# Editing a nanobody against a bacterial cation transporter

The starting design is a 126-residue nanobody that sits against a helix and nearby loops of a bacterial cation transporter. The target sequence may represent just one domain of that protein.

Target: MDYQILHTTLGRFRIRVPDLSNNPHYARRLDWLVASLDFVTDVRINVQTGSLIIHYEASEVLSGTLLENIFTAIRQASITEIPHSYLLFER

Starting nanobody: QVQLVESGGGLVQAGGSLRLSCAVSGRTSSTKLYGWFRQAPGKEREFVAGILRRGDRTYVADSAKGRFTISRDNAKNSVYLQMDSLKPEDTALYYCAAALRLELGLFDLANLDYYWGQGTQVTVSS

Modelled complex:
């Protein structure tokens, strides 16, 4: 799993996630996982640049924990074992 | 710990509309996602629609896409299902549901660990 933190400011992260390029199912899974995280207020994905932009409620205590949760979401979005009875994100 | 009460079901003619409501109480700050499910007699319960707690992401199952819209009012702690162009095949008991976790790698909204409401009946006559 490859990613790079491109920019951080208080209340905003920008992360390059190359798997976002040409992988719309991965992009949609990652979008939902990150949008569901506590303290996240906005998520934008640019599939052409492979960029993940996250806005969050600013708290210096939470920024490191939020980053770990984002890294977990990046890994989880690559998991593709989905029961055939319902395939939400593979359409 | 999360309580869900559905309302708005009833009898409607094919082609008609209904709006289902779900009043949510309890540990609402811990909920990640709300959903609507339905179960017709003799069938398994099926996913209809889902919405993230903030209301910024929605998904509608193929059987209802273009006809049903899920929405949420955070100020009222309510989840809605607007059902348009109803068909007799939509006849079912409709359940509101809440999930505390979404980070499952399966991405199968039908198989999350949900709290359930009691259900509200929708009957569509031809």
């Amino acid at each position: 799993m490859d990613y790079q933190i491109l920019h951080t400011t208080l209340g905003r992260f920008r992360i390059r996630v190359p798997d976002l390029s040409n992988n719309p199912h991965y992009a949609r899974r990652l979008d939902w996982l990150v949008a569901s995280l506590d303290f996240v207020t906005d998520v934008r994905i640019n599939v052409q640049t492979g960029s993940l932009i996250i806005h969050y409620e600013a708290s210096e205590v939470l920024s490191g924990t939020l980053l770990e949760n984002i890294f977990t979401a990046i890994r989880q979005a690559s998991i593709t074992e989905i029961p055939h009875s319902y395939l939400l994100f593979e359409r | 710990q999360v309580q869900l009460v559905e309302s708005g079901g009833g009898l409607v003619q094919a082609g008609g509309s209904l709006r289902l409501s779900c009043a949510v109480s309890g540990r609402t700050s811990s909920t990640k996602l709300y959903g609507w499910f339905r179960q017709a007699p003799g069938k398994e319960r099926e996913f209809v629609a889902g919405i993230l707690r903030r209301g910024d992401r929605t998904y509608v199952a193929d059987s209802a896409k273009g006809r049903f819209t899920i929405s949420r009012d955070n100020a009222k702690n309510s989840v809605y299902l607007q059902m348009d162009s109803l068909k007799p095949e939509d006849t079912a008991l409709y359940y509101c549901a809440a999930a505390l976790r979404l980070e499952l790698g399966l991405f199968d909204l039908a198989n999350l660990d949900y709290y359930w409401g009691q259900g509200t009946q929708v009957t569509v006559s031809s």

Positions are numbered sequentially along each chain, with no antibody numbering scheme. All the complexes here are computer models, and every binding outcome is a prediction drawn from them.

The binder's CDR2 loop makes much of the contact. Its L52, R57 and Y59 gather around the target's W32, while R53 and R57 form salt bridges with the target's D38 and D31. CDR1 reaches the same helix at W32 and S36, and CDR3 touches the target's R29, S36, L88 and F89. Each step edits the incumbent, the best design so far, and is judged against it.

## Step 1: G to L at position 50

The binder's G50, in CDR2, only grazes the target's W32. Predicted engagement of the target persists about unchanged with leucine, so the starting design remains the incumbent.

The leucine reaches the target's L88, but the binder's K32 and L52 lose their contacts with the target's S36. The gain and the losses may cancel.

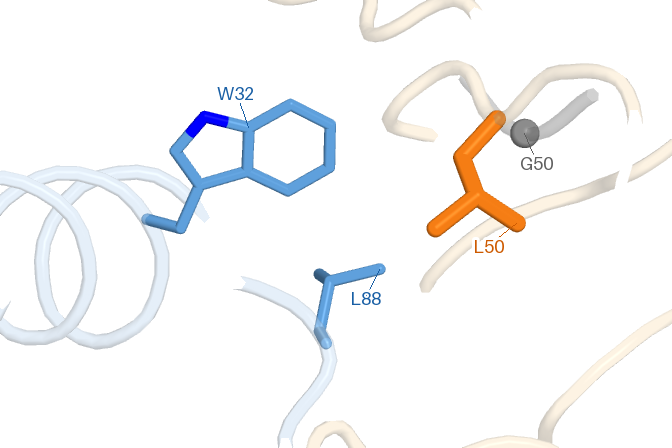
G to L at position 50 beside the target's W32 and L88, with the old side chain gray, the new one orange and target residues blue. The close-ups each come from a single predicted structure, whose polar contacts are dashed; the description keeps to bonds found in a majority of the models.

## Step 2: R to Y at position 54

The binder's R54, also in CDR2, hydrogen bonds to the target backbone at A35 and V40 and rests against T41. The change sharply decreases predicted affinity and is dropped.

The variant has no reliable placement on the target. A rigid tyrosine probably cannot replace arginine's flexible reach and its several hydrogen bond donors.

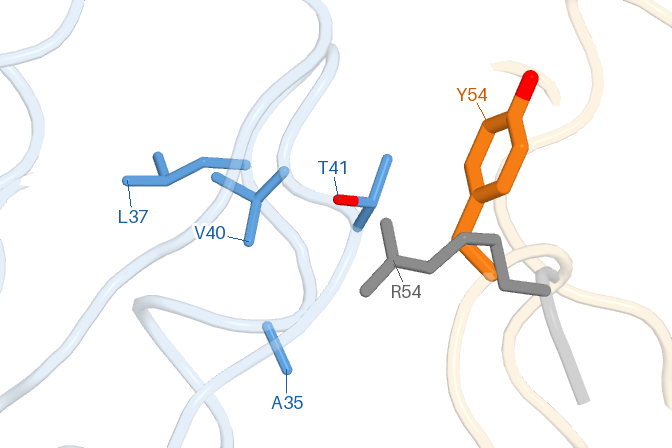
R to Y at position 54, with the target's A35, L37, V40 and T41.

## Step 3: L to I at position 104 and F to Y at position 107

In CDR3, the binder's L104 has no consistent contact with the target, and F107 lies against the target's R29 and F89. Together, the edits likely favor complex formation, and this variant becomes the incumbent.

The binder repositions. Its I104 meets the target's N69 and T72 on a second helix, and its L106 backbone hydrogen bonds to Q76 there. Y107 packs against the target's W32 and L33 and hydrogen bonds to W32 and S36. In exchange, the binder's R53 loses its salt bridge, and its K32 and R54 lose hydrogen bonds to the target's S36 and A35. A better anchored CDR3 seems to outweigh those losses, though neither edit can take the credit alone.

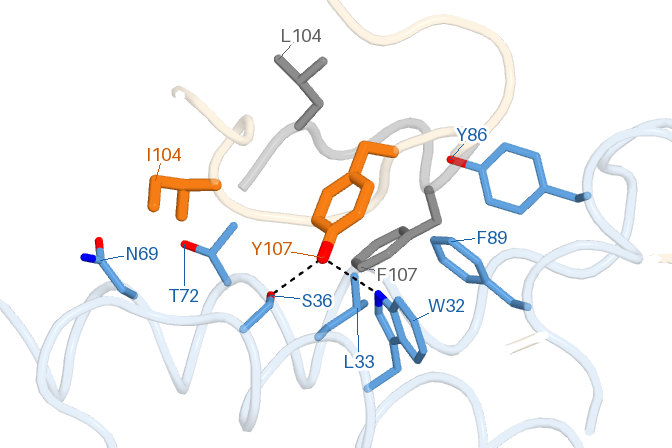
L to I at position 104 and F to Y at position 107, with the old binder overlaid on the new pose near the target's W32, L33, S36, N69 and T72.

## Step 4: L to Y at position 102

The binder's L102, in CDR3, now just brushes the target's S36. Modeled engagement wanes with tyrosine, and the incumbent stays.

The ring barely reaches the target's F89. The binder shifts, losing its hydrogen bonds to the target's V43 and Q76 and its packing against N69. The extra bulk appears to disturb useful contacts while adding little.

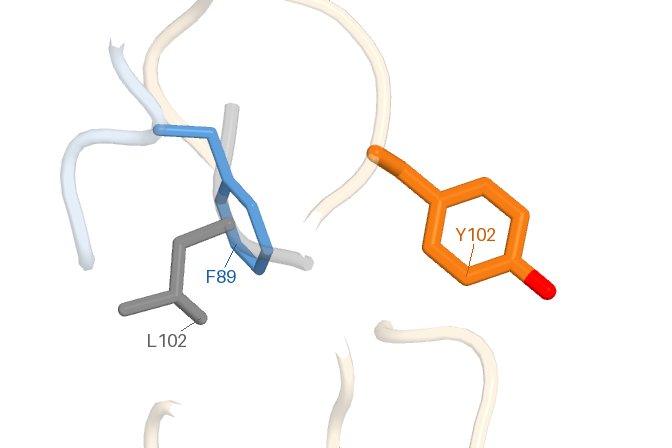
L to Y at position 102 near the target's F89, with the old binder overlaid on the new pose.

## Step 5: Y to D at position 59

The binder's Y59, in CDR2, packs against the target's W32, L87, L88 and F89 and hydrogen bonds to the L87 backbone. Aspartate decreases predicted affinity and is not kept.

D59 still touches W32 and forms a salt bridge with the target's R28, and the binder's R53 regains its own salt bridge. But the pose moves, and the binder's I104 leaves the second helix. The added charge pairs apparently cannot make up for a ring that links W32 to the target's hydrophobic loop.

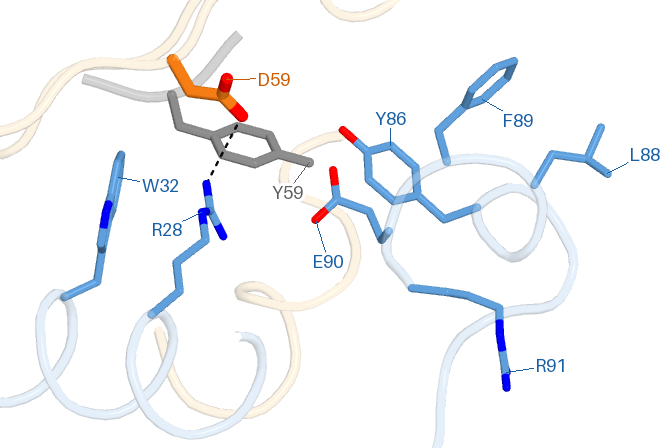
Y to D at position 59, with the target's R28, W32, Y86, L88 and F89.

## Step 6: Y to G at position 107

The binder's Y107 hydrogen bonds to the target's W32 and S36 and packs against W32 and L33. Glycine likely disfavors complex formation by a wide margin, so tyrosine stays.

In a shifted pose, G107 only skims the target's I82, S85 and F89, and the binder's I104 and L106 lose their hold on the second helix. This suggests that the tyrosine also steadies its neighbors, although glycine's flexibility could add to the damage.

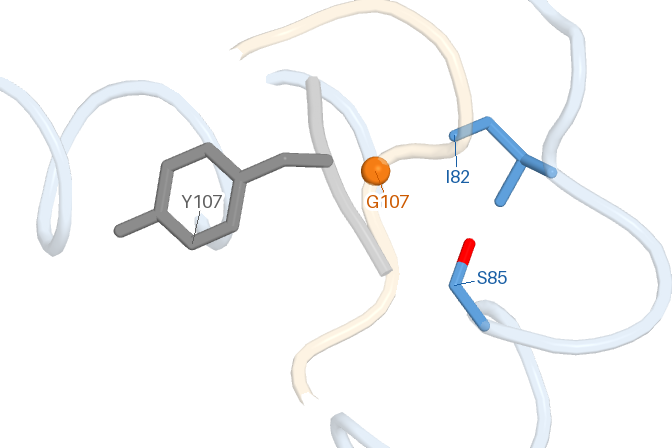
Y to G at position 107 near the target's I82 and S85, with the old binder overlaid on the new pose.

## Step 7: Y to L at position 59

The binder's Y59 spans the target's W32 and its loop from L87 to F89. Predicted engagement falls steeply with leucine, and the edit is discarded.

No dependable pose emerges. Hydrophobicity alone seems insufficient here, since leucine, like aspartate, lacks tyrosine's flat face and long reach.

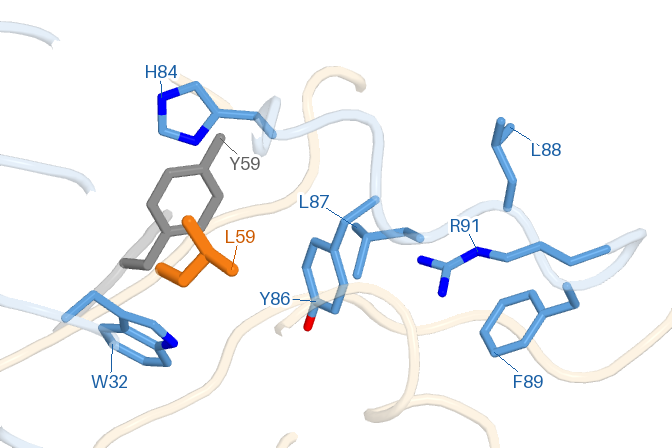
Y to L at position 59, with the target's W32, Y86, L87, L88 and F89.

## Step 8: G to D at position 50

The binder's G50 still makes only glancing contact with the target's W32. Aspartate greatly decreases expected affinity, leaving the incumbent in place.

D50 does pack against W32, but the binder shifts and CDR3 loses the target's N69, T72 and Q76. Burying a charge beside the tryptophan is probably costly, whereas the uncharged leucine was tolerated in the starting design.

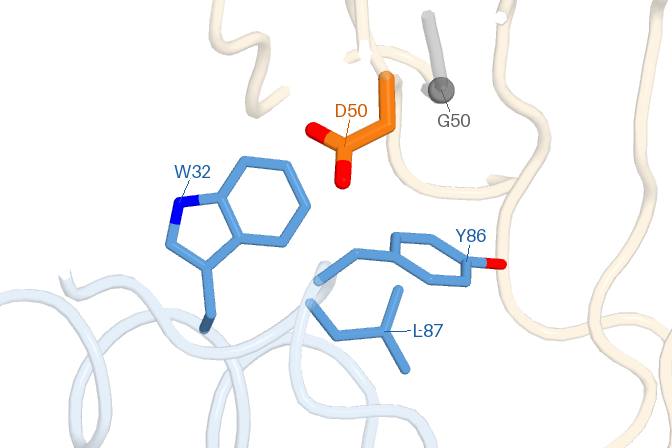
G to D at position 50, with the target's W32, Y86 and L87.

## Step 9: G to S at position 50

Serine now replaces the same binder glycine at the edge of the target's W32. The edit likely favors complex formation and joins I104 and Y107 in the new incumbent.

S50 packs against W32 with no loss of contacts elsewhere. A small, neutral side chain plausibly fills the gap without leucine's bulk or aspartate's charge.

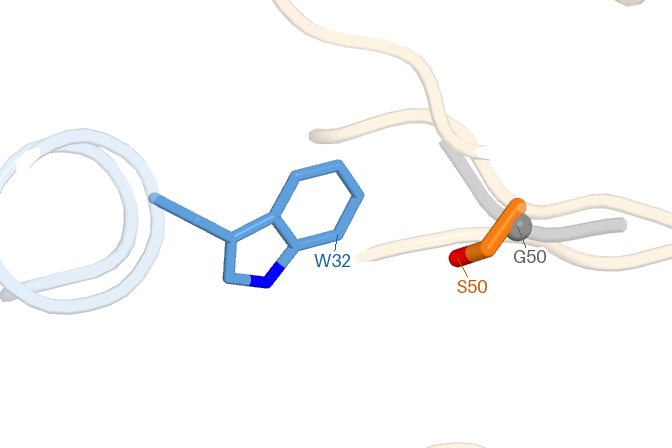
G to S at position 50, beside the target's W32.

## Step 10: G to Y at position 105 and D to E at position 108

In CDR3, the binder's G105 lightly touches the target's L33, T72, A73 and Q76. Its D108 packs against the target's Y86 and hydrogen bonds to the L87 backbone. Computed engagement wanes severely with the pair, and neither edit is kept.

The model cannot place this variant with confidence. Tyrosine may crowd the space between the helices, or glutamate may spoil the loop contact. This step cannot separate the two.

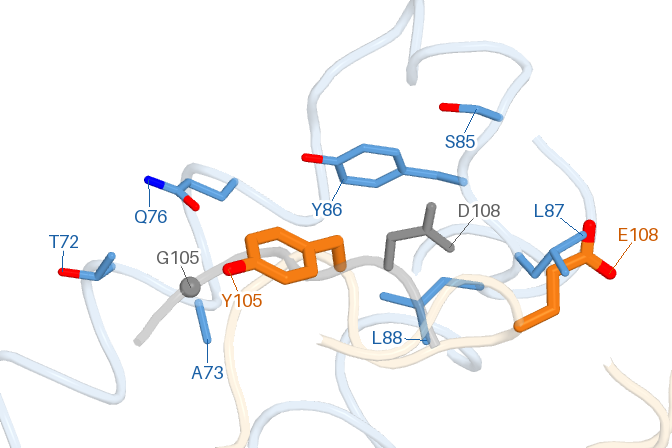
G to Y at position 105 and D to E at position 108, overlaid on the earlier pose near the target's T72, A73, Q76, Y86 and L87.

## Step 11: Y to K at position 59

In the current incumbent, the binder's Y59 lies against the target's W32, L87 and F89. Lysine markedly decreases predicted affinity and is set aside.

The variant finds no convincing pose. Losing the ring is again a likely cause, and a positive charge near the target's R28 may make matters worse.

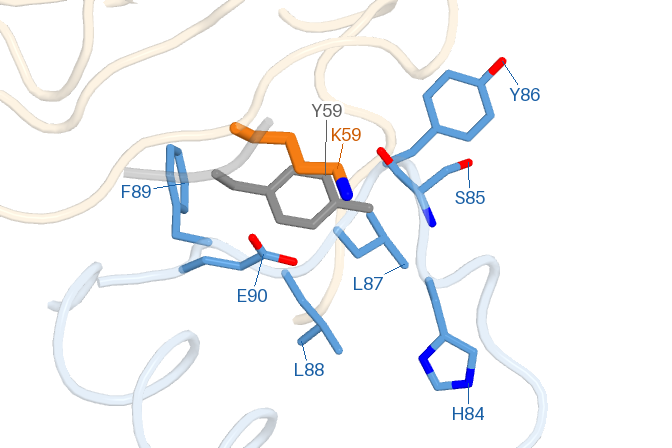
Y to K at position 59, with the target's Y86, L87, L88 and F89.

## Step 12: Y to E at position 59 and D to E at position 108

The binder's Y59 covers the target's W32, L87 and F89, while its D108 holds Y86 and the L87 backbone. The combination likely disfavors complex formation strongly, so the incumbent stands.

E59 retains only W32, and E108 makes no lasting contact. As the binder shifts, its R53 and R54 regain polar contacts, but S50 and I104 lose their packing. Both edited positions let go of the same target loop, so either could be responsible.

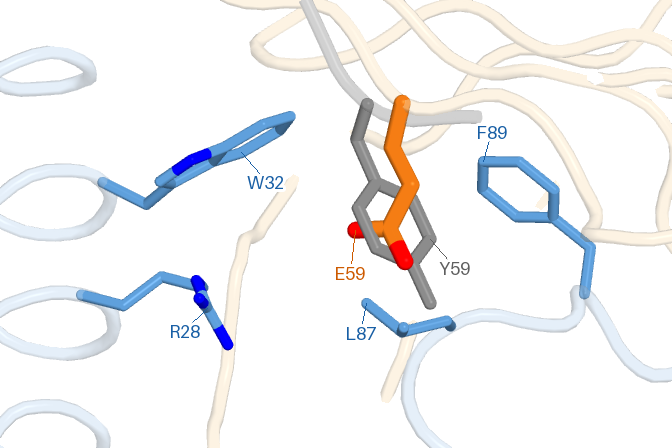
Y to E at position 59, with the target's R28, W32, L87 and F89.

## Step 13: D to E at position 108

This time only the binder's D108 changes, where it meets the target's Y86 and L87. Predicted engagement drops heavily, and aspartate is retained.

E108 has no steady partner, and the shifted binder loses packing at S50 and I104 even as R53 recovers its salt bridge. The charge is unchanged, so the extra methylene probably puts the carboxylate out of register with the target backbone. This edit alone could account for the large losses in steps 10 and 12, which leaves the effect of its companion edits unresolved.

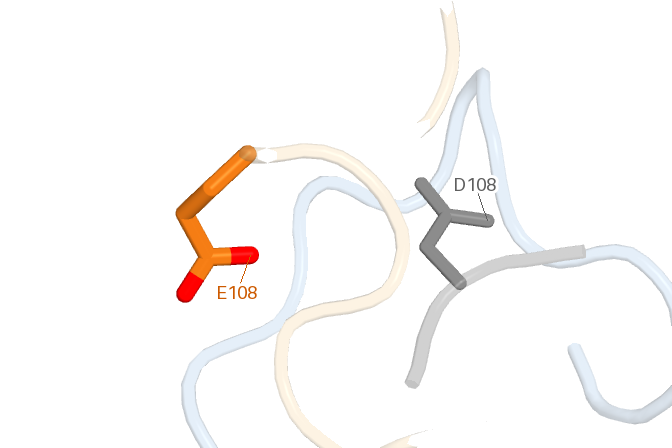
D to E at position 108, with the old binder overlaid on the new pose and no target residue close enough to draw.

## Step 14: I to M at position 51

The binder's I51, in CDR2, has only marginal contact with the target's W32. Methionine decreases modeled affinity and is not carried forward.

M51 is just as peripheral. The binder's L106 gains contact with the target's L33, while S50 loses W32. A subtle change in CDR2's shape is possible, but the contacts offer no clear explanation.

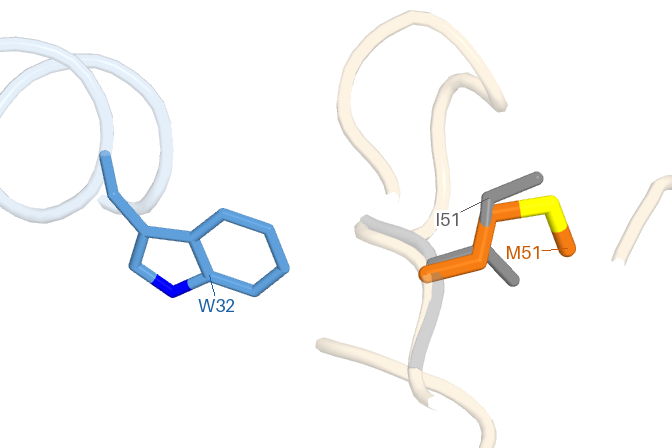
I to M at position 51, near the target's W32.

## Step 15: L to N at position 52 and R to L at position 57

The binder's L52 packs against the target's W32, A35 and S36. Its R57 lies along D31, W32 and A35, forming a salt bridge with D31 and a hydrogen bond to the V43 backbone. The pair likely disfavors complex formation to a large degree and is dropped.

No trustworthy pose results. One edit makes a hydrophobic contact polar and the other removes a charged anchor, and their effects cannot be told apart here.

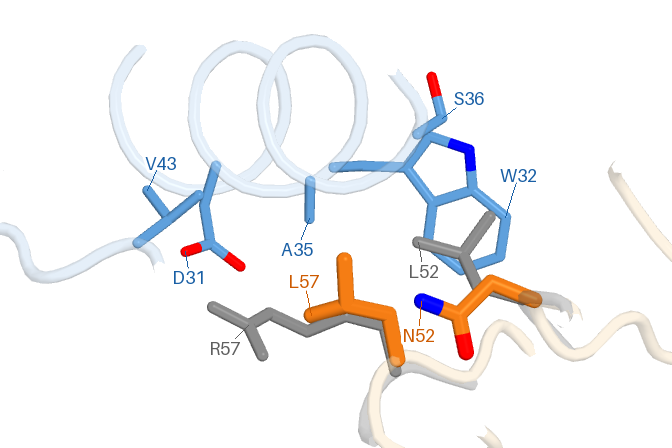
L to N at position 52 and R to L at position 57, overlaid on the earlier pose with the target's D31, W32, A35, S36 and V43.

## Step 16: R to N at position 57

Here the binder's R57 is replaced alone, where it links the target's D31 and V43 and rests on W32 and A35. Expected engagement wanes drastically, and the incumbent holds.

The binder's placement is again uncertain. Like leucine, asparagine is shorter and uncharged, so it cannot form the salt bridge and probably cannot span the site.

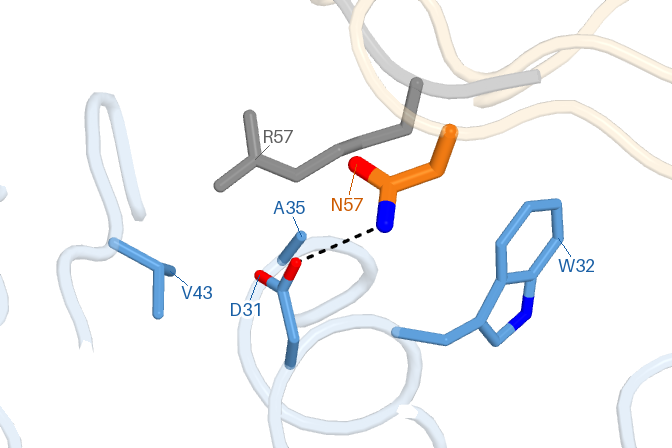
R to N at position 57, with the target's D31, W32, A35 and V43.

## The final design

The best design comes from step 9 and carries G to S at position 50, L to I at position 104 and F to Y at position 107. It is predicted to bind far better than the start, with a confidently modeled interface.

Final nanobody: QVQLVESGGGLVQAGGSLRLSCAVSGRTSSTKLYGWFRQAPGKEREFVASILRRGDRTYVADSAKGRFTISRDNAKNSVYLQMDSLKPEDTALYYCAAALRLEIGLYDLANLDYYWGQGTQVTVSS

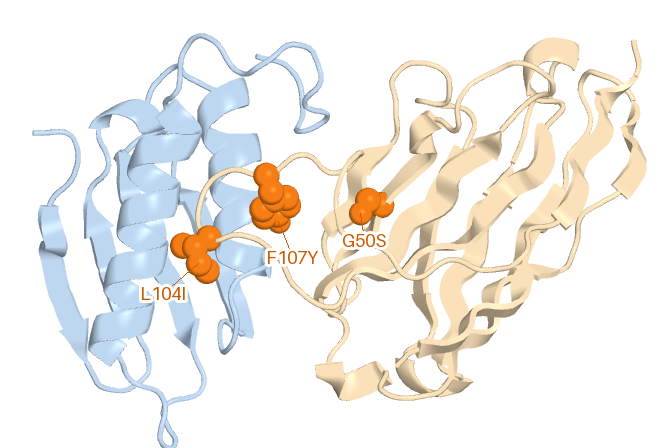
The whole final complex, with the target pale blue, the binder pale orange and the side chains that differ from the start as orange spheres.

## What this target wants from a binder

The predictions favor a binder that surrounds the target's W32 while holding both the second helix and the loop from Y86 to F89. In CDR2, that means a small, neutral serine at 50, tyrosine at 59 to bridge W32 and the loop, and arginine at 57 to reach D31 and V43. Arginine at 54 is preferred to tyrosine, and leucine at 52 packs on the W32 helix, though it was never changed alone.

In CDR3, the models favor tyrosine at 107, which combines packing with hydrogen bonds, paired with isoleucine at 104 against the target's N69 and T72. The binder's L106 adds a backbone hydrogen bond to the target's Q76, and position 108 needs aspartate's short reach to the target's L87 backbone.

The predictions argue against a negative charge at binder position 50, methionine at 51, a bulky ring at 102, a longer acid at 108, and removing the ring at 59 or 107. Here, gaining a salt bridge does not appear to repay the loss of close packing around the target's W32 and along its second helix.